Substitutions in a nanobody designed against uracil-DNA glycosylase

The target is a uracil-DNA glycosylase from Hyphomicrobiales, a repair enzyme that removes uracil from DNA.

Target sequence, possibly one domain of the protein: MTVHTVRAALADFRDANPPGGWADLPFFHDGRADGVAARVDTEIAAGTAITPSPENVFNALTLTPLAQTRVVILGQDPYPTPGDAHGLAFSYVGARRLPASLKVIFTEMAENCACIMPRTGDLSHWARQGVLLLNTALTTQAGRSGAHLRIGWDALTDEVIGALARQERGIVFMLWGARAIARAEQVAAHAGDTGHLVLTSGHPSPLNRKRDFRGNRHFAIANDWLHAGGQAPIDWCLHD

Starting nanobody (VHH) sequence: EVQLVESGGGLVQAGGSLRLSCVASGIIVSLSMLAWYRQPPGNERDWVATIYKKKARYADSVKGRFTVSRDNAKNTLYLQMNSLEPEDTATYYCWDTFNGIWGQGTLVTVSS

Structure prediction before any mutation:
């Protein structure tokens, strides 16, 4: 059955939540999630198209449960063109050419991991291996980047980062660009000597004129870190 | 320019001890993620130990026998190897994880 509202998607997400899962965070049971869902659903009812489709709004949290998260990659908000986003940061399921930022990411990943450049942009393979691909805002209006950055989604992202920072296992935080890097202060406040790895670099967008994403080695460094902590590496290579 | 220079290898009898050094330039050892690897004759490089901030991790085969440490004033990484076994015979390499740079290696031979 197709889910047509964020409220319905939220109900499905709560019903599927395991004990200690993401929906146990205060955001999901103190009214805030319901408030944000209602705000977005008001826009849907008024005829505003939103992205991703409601059934995919919580996809990052569904595909990468708290207990299985090993790496975090943060984005801002979904691709604004309908059909492009499916609830994972940077992940692209549209029918057109891959987004420029994603091509830059893939070039670095392929060099780090000695793999073939992917032709498709679906990052679900990473998510299923414990890579949390989380946007600061889980929705936006079609054609309008940033439209939902200030409607309350950021409180969820803060709680997710806090919950991960409190984990005893080592988490790798990959923070790309100034806005993602600003969240490093939050991780540092929680991390102490917990053994997390925080990696920072410039944003992969072509609009980043410093061009300082390439050469960051984050995919290789993350795997070295995971291996040293007794964990299996992430298979970053995508098979078309 | 990042350079890593290992030293301290040599011939040692089984049960003996040896300390390897890795002198670094172009990086600050206390801010780096540094590791030791070893390559036994005719085999691939194997991970031995990693140190980052206040934490050290070890391969199971060396736990309790090897200790990684550093001297920040000398910008040097150490590997203290105790209770050496013939299976520890290898060329030992220092690795700078952040920059992807290897040292040239130092040979350790453990005789029975």
């Amino acid at each position: 059955m197709t889910v047509h509202t964020v409220r319905a998607a939220l109900a499905d997400f709560r019903d599927a939540n395991p004990p200690g899962g993401w929906a146990d965070l205060p955001f999901f049971h103190d009214g805030r999630a319901d408030g944000v869902a209602a705000r977005v659903d008001t826009e849907i009812a008024a005829g505003t198209a939103i992205t991703p489709s409601p059934e995919n709004v919580f996809n990052a949290l569904t595909l990468t449960p708290l207990a299985q998260t090993r790496v975090v990659i943060l984005g801002q908000d979904p691709y604004p063109t309908p059909g492009d986003a499916h609830g994972l940061a940077f992940s692209y399921v549209g029918a057109r050419r891959l987004p420029a930022s994603l091509k830059v990411i893939f070039t670095e990943m392929a060099e780090n991991c000695a793999c073939i450049m992917p032709r498709t942009g679906d990052l679900s393979h990473w998510a299923r291996q414990g890579v949390l691909l989380l946007n600061t805002a889980l929705t936006t209006q079609a054609g309008r980047s940033g439209a939902h950055l200030r409607i309350g989604w950021d409180a969820l992202t803060d709680e997710v980062i806090g919950a991960l920072a409190r984990q005893e296992r080592g988490i790798v935080f990959m923070l790309w660009g100034a806005r993602a890097i600003a969240r490093a202060e939050q991780v540092a406040a929680h991390a102490g000597d917990t053994g997390h790895l925080v990696l920072t670099s410039g944003h992969p967008s072509p609009l980043n004129r410093k061009r300082d994403f390439r050469g960051n080695r984050h995919f290789a460094i993350a795997n070295d870190w995971l291996h040293a902590g007794g964990q299996a590496p992430i298979d970053w290579c995508l098979h078309d | 320019e990042v350079q890593l220079v290992e030293s301290g290898g040599g011939l040692v009898q089984a049960g003996g001890s040896l300390r390897l050094s890795c002198v670094a330039s172009g990086i600050i050892v206390s801010l780096s993620m540094l590791a030791w690897y070893r390559q036994p004759p005719g085999n691939e490089r194997d991970w031995v130990a990693t140190i980052y901030k206040k934490k050290a991790r070890y391969a199971d085969s060396v736990k309790g026998r090897f200790t990684v440490s550093r001297d920040n004033a000398k910008n040097t990484l150490y590997l203290q190897m105790n209770s050496l076994e013939p299976e520890d015979t290898a060329t030992y390499y220092c690795w700078d994880t952040f920059n992807g740079i290897w040292g040239q290696g130092t040979l350790v031979t453990v005789s029975s």

The site combines a target helix (I221, D224, W225, H227, A228, G229), a strand (L197 to L199) and loop residues including D193, G195 and R217. Numbering runs sequentially along each chain, not by an antibody scheme. All structures and outcomes here are computed, and none has been measured in a laboratory.

Each candidate makes substitutions in the parent, meaning the best nanobody so far.

1. What does T97S do in CDR3?

Result: The candidate is predicted to bind better and becomes the parent. Binder T97 makes a backbone hydrogen bond to target R217 and rests against target I221 and D224. Serine, smaller by a methyl group, gives up the I221 contact, keeps the others and adds a hydrogen bond to D224. A hydroxyl suits an acidic partner, and the new bond may explain the gain.

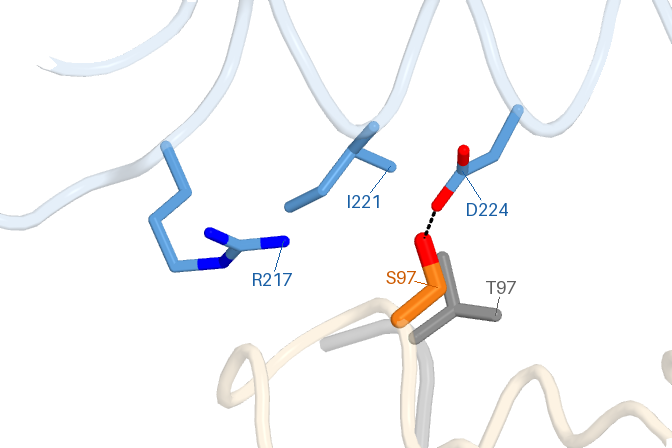
T97S beside target R217, I221 and D224, with the old side chain gray, the new one orange and target residues blue. In every panel, a dashed line is a polar contact in that particular model; some don't hold up in repeat predictions, and the text doesn't count them.

2. How does M33V + R57I + G100A fare, with a substitution in each CDR?

Result: Predicted binding is far weaker, so the parent stays. In the parent, M33 lies against target W225, R57 covers target A228 and G229, and G100 grazes target R217. The candidate cannot be placed reliably on the target. Shorter, branched side chains may fit the helix poorly, but no one substitution can be blamed.

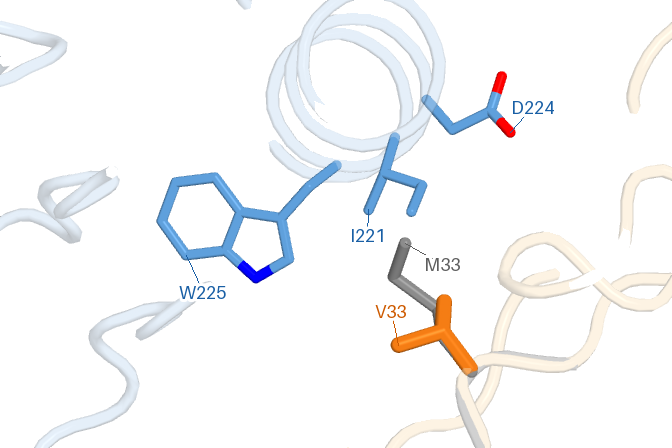
M33V overlaid on the parent's pose, near target I221, D224 and W225.

3. What about T50V + R57I + S97R?

Result: This set is expected to hurt greatly and is dropped. The parent's T50 and R57, both in CDR2, meet target A228, while its S97 hydrogen-bonds to target D224. The candidate removes two hydroxyls and puts a long side chain where a small one sat. No dependable binding arrangement emerges, so its new contacts are unknown.

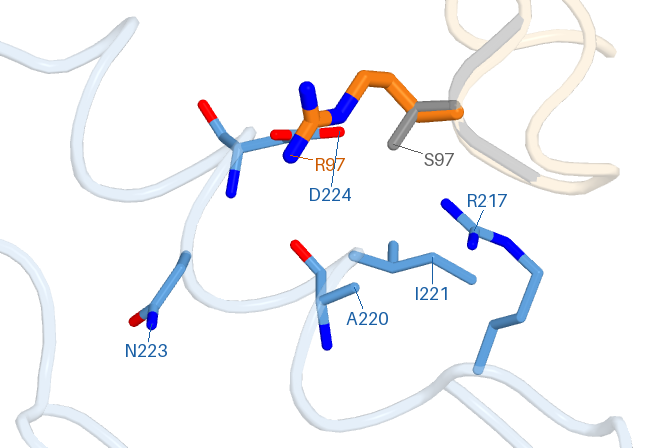
S97R overlaid on the parent's pose, near target R217, I221 and D224.

4. Does M33Y alone, in CDR1, make a difference?

Result: It is predicted to bind far worse, and M33 is kept. The binder's flexible methionine sits against the ring of target W225, whereas the tyrosine version has no clear placement. Aromatic rings often pair well, but there may be too little room here for a rigid one.

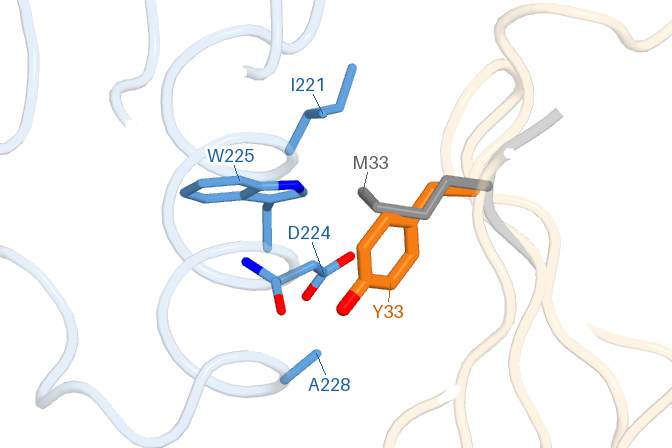
M33Y overlaid on the parent's pose, near target D224, W225 and A228.

5. What follows from R57Y in CDR2?

Result: Predicted binding is stronger, and Y57 joins S97 in the parent. Both arginine and tyrosine contact target A228 and G229, so no new partner explains the gain. Those small residues offer a shallow, uncharged patch, which plausibly suits a flat ring better than a flexible, charged chain.

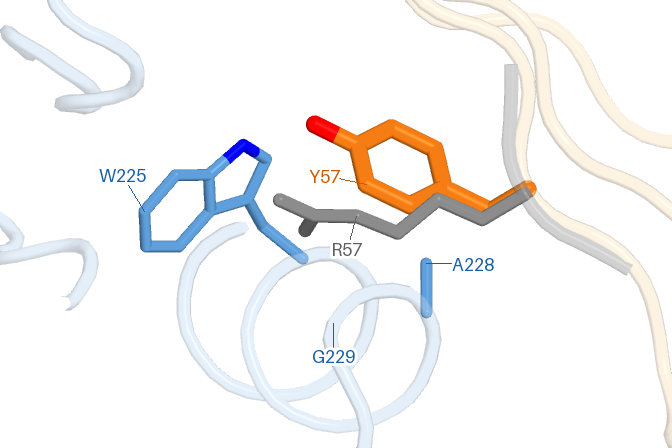
R57Y beside target W225, A228 and G229.

6. How does K55R, also in CDR2, compare?

Result: Predicted binding is about the same, and the parent keeps K55. The lysine only brushes target G195, while arginine lies more fully against it. The positive charge is preserved, and the closer contact brings no clear benefit in this parent.

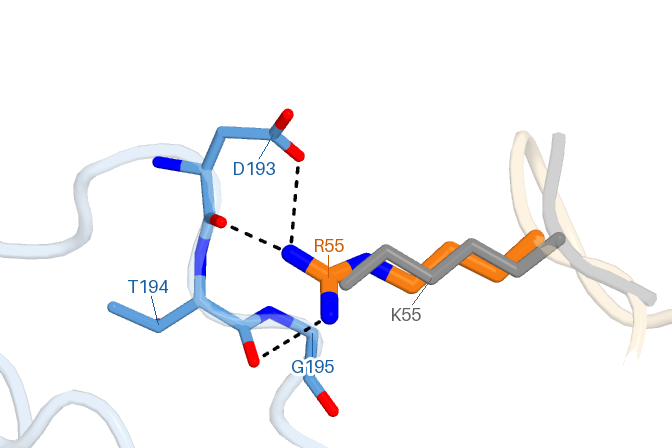
K55R beside target D193, T194 and G195.

7. What happens with Y52F + F98T + G100K?

Result: The candidate is predicted to bind much worse and is set aside. The parent's Y52 contacts target L197 and W225, its F98 rests on target I221 with a backbone hydrogen bond to target R217, and its G100 skims R217. The candidate's position is uncertain. Losing the F98 ring or bringing lysine near a target arginine could be costly, but neither effect is separated from losing the Y52 hydroxyl.

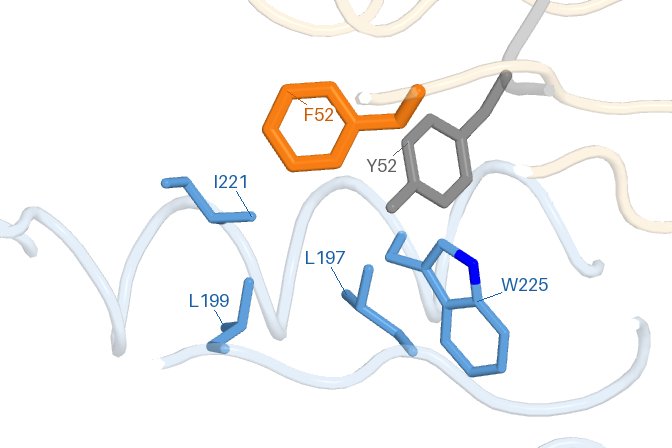
Y52F beside target L197, L199, I221 and W225.

8. Where does K53L + Y57F + S97T lead?

Result: Predicted binding is weaker, leaving the parent unchanged. In CDR2, L53 trades lysine's faint contact with acidic target D193 for contact with target G192. Binder F57 adds target W225 to A228 and G229. Binder T97 regains target I221 but loses the hydrogen bond to D224. That reverses the gain of candidate 1 and is a likely contributor, though the lost charge at 53 may also matter.

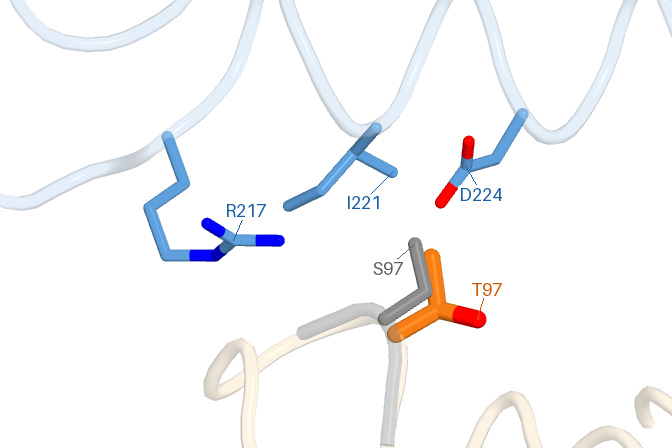
S97T beside target R217, I221 and D224.

9. What is the effect of N99L in CDR3?

Result: It is expected to hurt, so N99 stays. Asparagine and the similarly sized but nonpolar leucine both make only glancing contact with target R217. The contacts do not explain the loss.

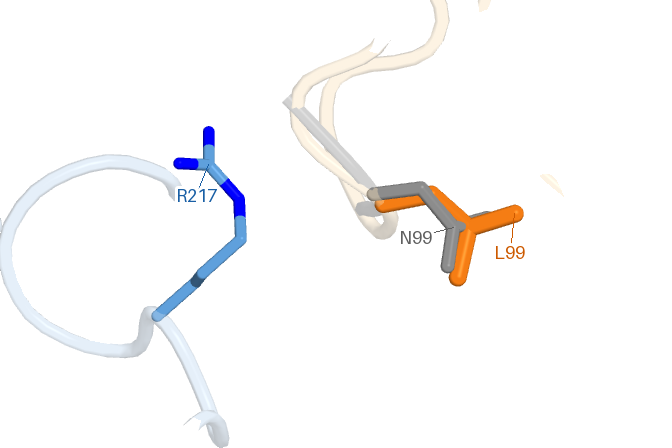
N99L beside target R217.

10. How does S30G + K55R + Y57F turn out?

Result: This candidate is predicted to bind better, and all three substitutions enter the parent. Binder position 30, in CDR1, has no consistent target contact before or after. Where lysine grazed target G195, R55 lies against it and hydrogen-bonds to its backbone. F57, lacking tyrosine's hydroxyl, reaches target W225 as well as A228 and G229. Elsewhere, binder M33 gains contact with target D224, and binder F98 gains target L197 and L199 while losing its backbone hydrogen bond to R217. K55R was neutral alone and Y57F was part of a losing set, so credit stays with the combination.

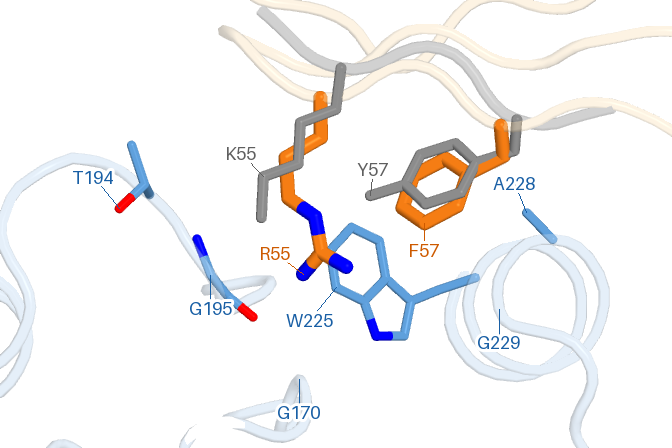
Y57F and K55R beside target G195, W225, A228 and G229.

11. What comes of S97E + F98M + N99Y, all in CDR3?

Result: Predicted binding is much weaker, and the parent stands. Its S97 hydrogen-bonds to target D224, its F98 fits against target L197, L199 and I221, and its N99 brushes target R217. The candidate yields no trustworthy complex. Glutamate could repel D224, and methionine may cover the hydrophobic patch less well than a ring, though neither is tested alone.

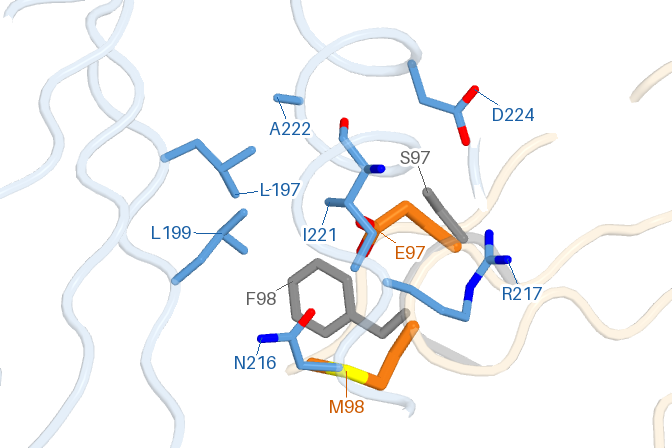
S97E and F98M overlaid on the parent's pose, near target L197, L199, I221 and D224.

12. And S97R by itself?

Result: It is predicted to bind far worse, so S97 remains. Serine has a backbone hydrogen bond to target R217 and another hydrogen bond to D224, while the arginine version has no reliable placement. Opposite charges might suggest pairing with D224, but size seems to matter more, consistent with serine outperforming threonine. This substitution may also have been enough to undo candidate 3.

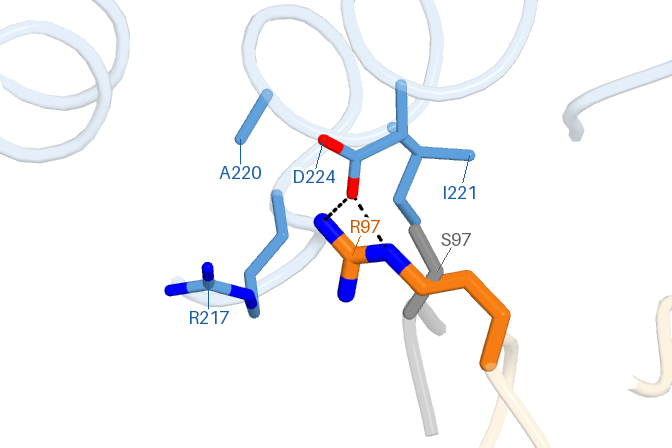
S97R beside target R217, A220, I221 and D224.

13. What does N99G change?

Result: The substitution is expected to hurt severely and is not kept. Binder N99 hardly meets target R217, yet with glycine the complex becomes uncertain. Since leucine also lost ground here, asparagine may help shape CDR3 in a way the target contacts do not reveal.

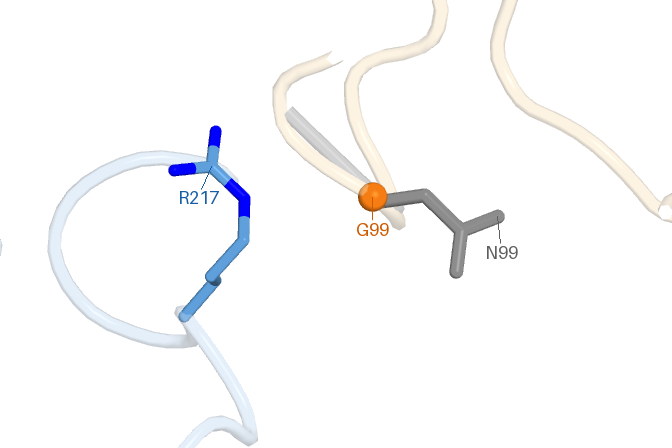
N99G overlaid on the parent's pose, near target R217.

14. How does G100T, next along CDR3, fare?

Result: Predicted binding is far weaker, and G100 is retained. The glycine only skims target R217, and the threonine version cannot be positioned with confidence. Glycine permits tight spacing and unusual backbone angles, either of which this loop may need.

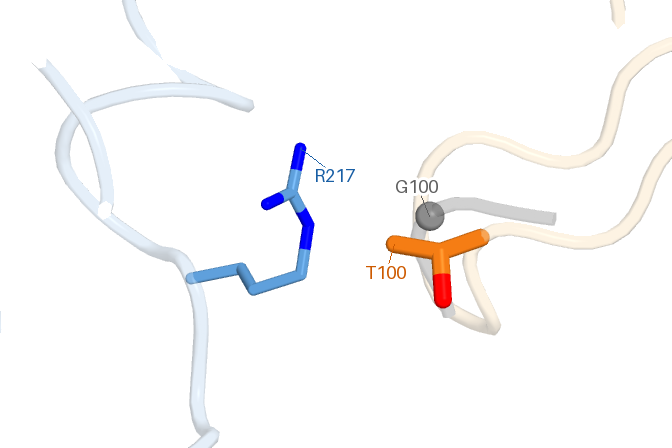
G100T beside target R217.

15. What about F57L + S97V + F98M?

Result: The candidate is predicted to bind much worse and is discarded. It removes the F57 ring from target W225, A228 and G229, and the F98 ring from target L197, L199 and I221. Valine also lacks a hydroxyl to offer target D224. Any of these could matter, and there is no dependable structure to show what replaces them.

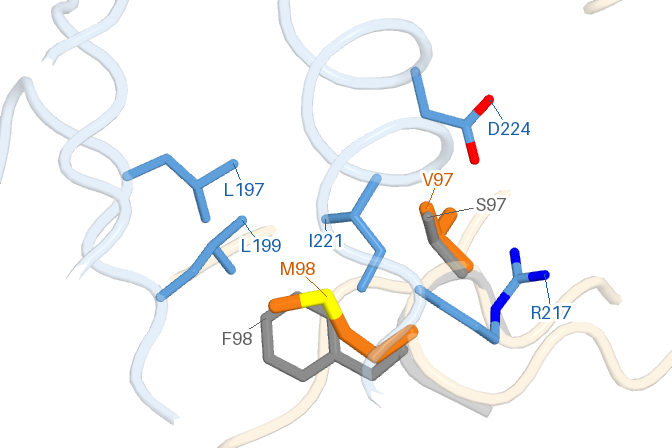
F98M and S97V overlaid on the parent's pose, near target L197, L199, I221 and D224.

16. What happens with M33N + F57Y + N99R?

Result: Together they are expected to hurt greatly, so the parent is kept. Its M33 contacts target D224 and W225, its F57 covers target W225, A228 and G229, and its N99 grazes target R217. The candidate's contacts are unresolved. Tyrosine at 57 served an earlier parent, so suspicion falls more on the short, polar N33 or on R99, which may repel R217.

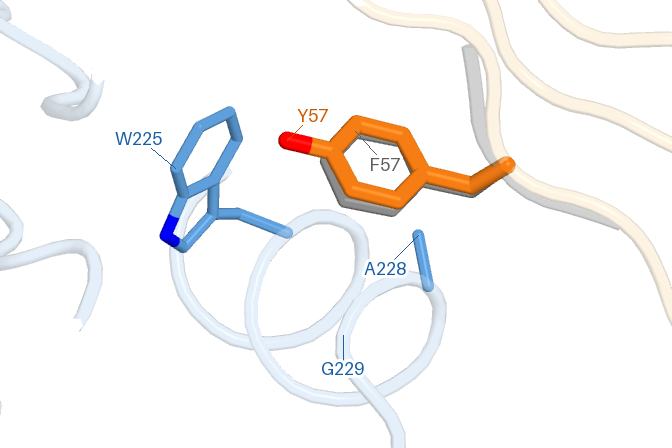
F57Y overlaid on the parent's pose, near target W225, A228 and G229.

17. What does R55N do in CDR2?

Result: Predicted binding is weaker, and R55 stays. Arginine lies against target G195 and hydrogen-bonds to its backbone, whereas asparagine scarcely reaches it. Binder F98 recovers its backbone hydrogen bond to target R217, apparently without making up the loss. Asparagine is probably too short to do arginine's job.

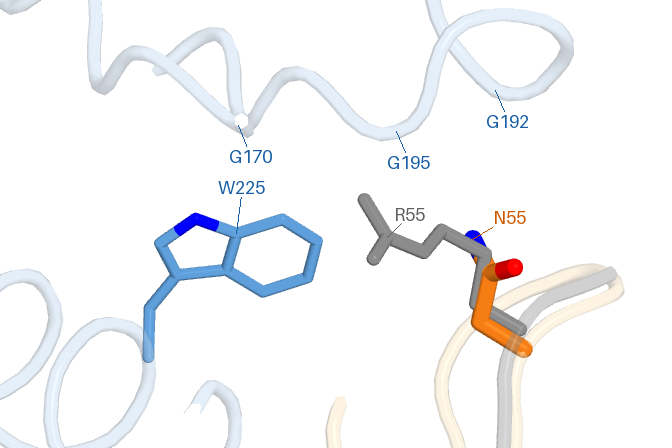
R55N beside target G170, G192, G195 and W225.

The best design overall is candidate 10, which differs from the start by S30G + K55R + R57F + T97S. It is predicted to bind far better than the starting nanobody, and its interface is modelled with confidence.

Final sequence: EVQLVESGGGLVQAGGSLRLSCVASGIIVGLSMLAWYRQPPGNERDWVATIYKKRAFYADSVKGRFTVSRDNAKNTLYLQMNSLEPEDTATYYCWDSFNGIWGQGTLVTVSS

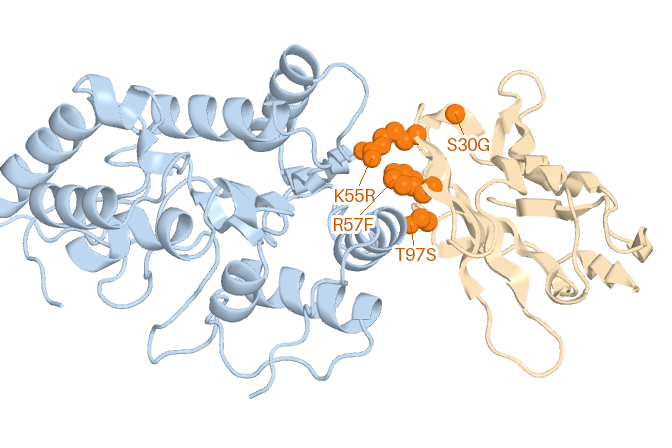
The whole final complex, with the target pale blue, the binder pale orange and side chains that differ from the start as orange spheres.

What does this target want from a binder? The predictions favor hydrophobic cover over its helix and strand. Binder F98 meets target L197, L199 and I221, binder Y52 and the flexible M33 meet target W225, and an aromatic ring at binder 57 covers target A228 and G229. Binder W47 and T50 also contact the helix, though neither is tested alone.

Among polar contacts, the predictions favor a small serine at binder 97, which hydrogen-bonds to target D224, as does the unvaried binder W95. In the final combination, the long binder R55 reaches the backbone of target G195, and binder K53 forms a salt bridge with target D193.

They argue against arginine at binder 97, tyrosine at 33, asparagine at 55 and combinations that remove the F98 ring. They also favor keeping binder N99 and G100: both make little target contact, yet every candidate that alters either is predicted to bind worse.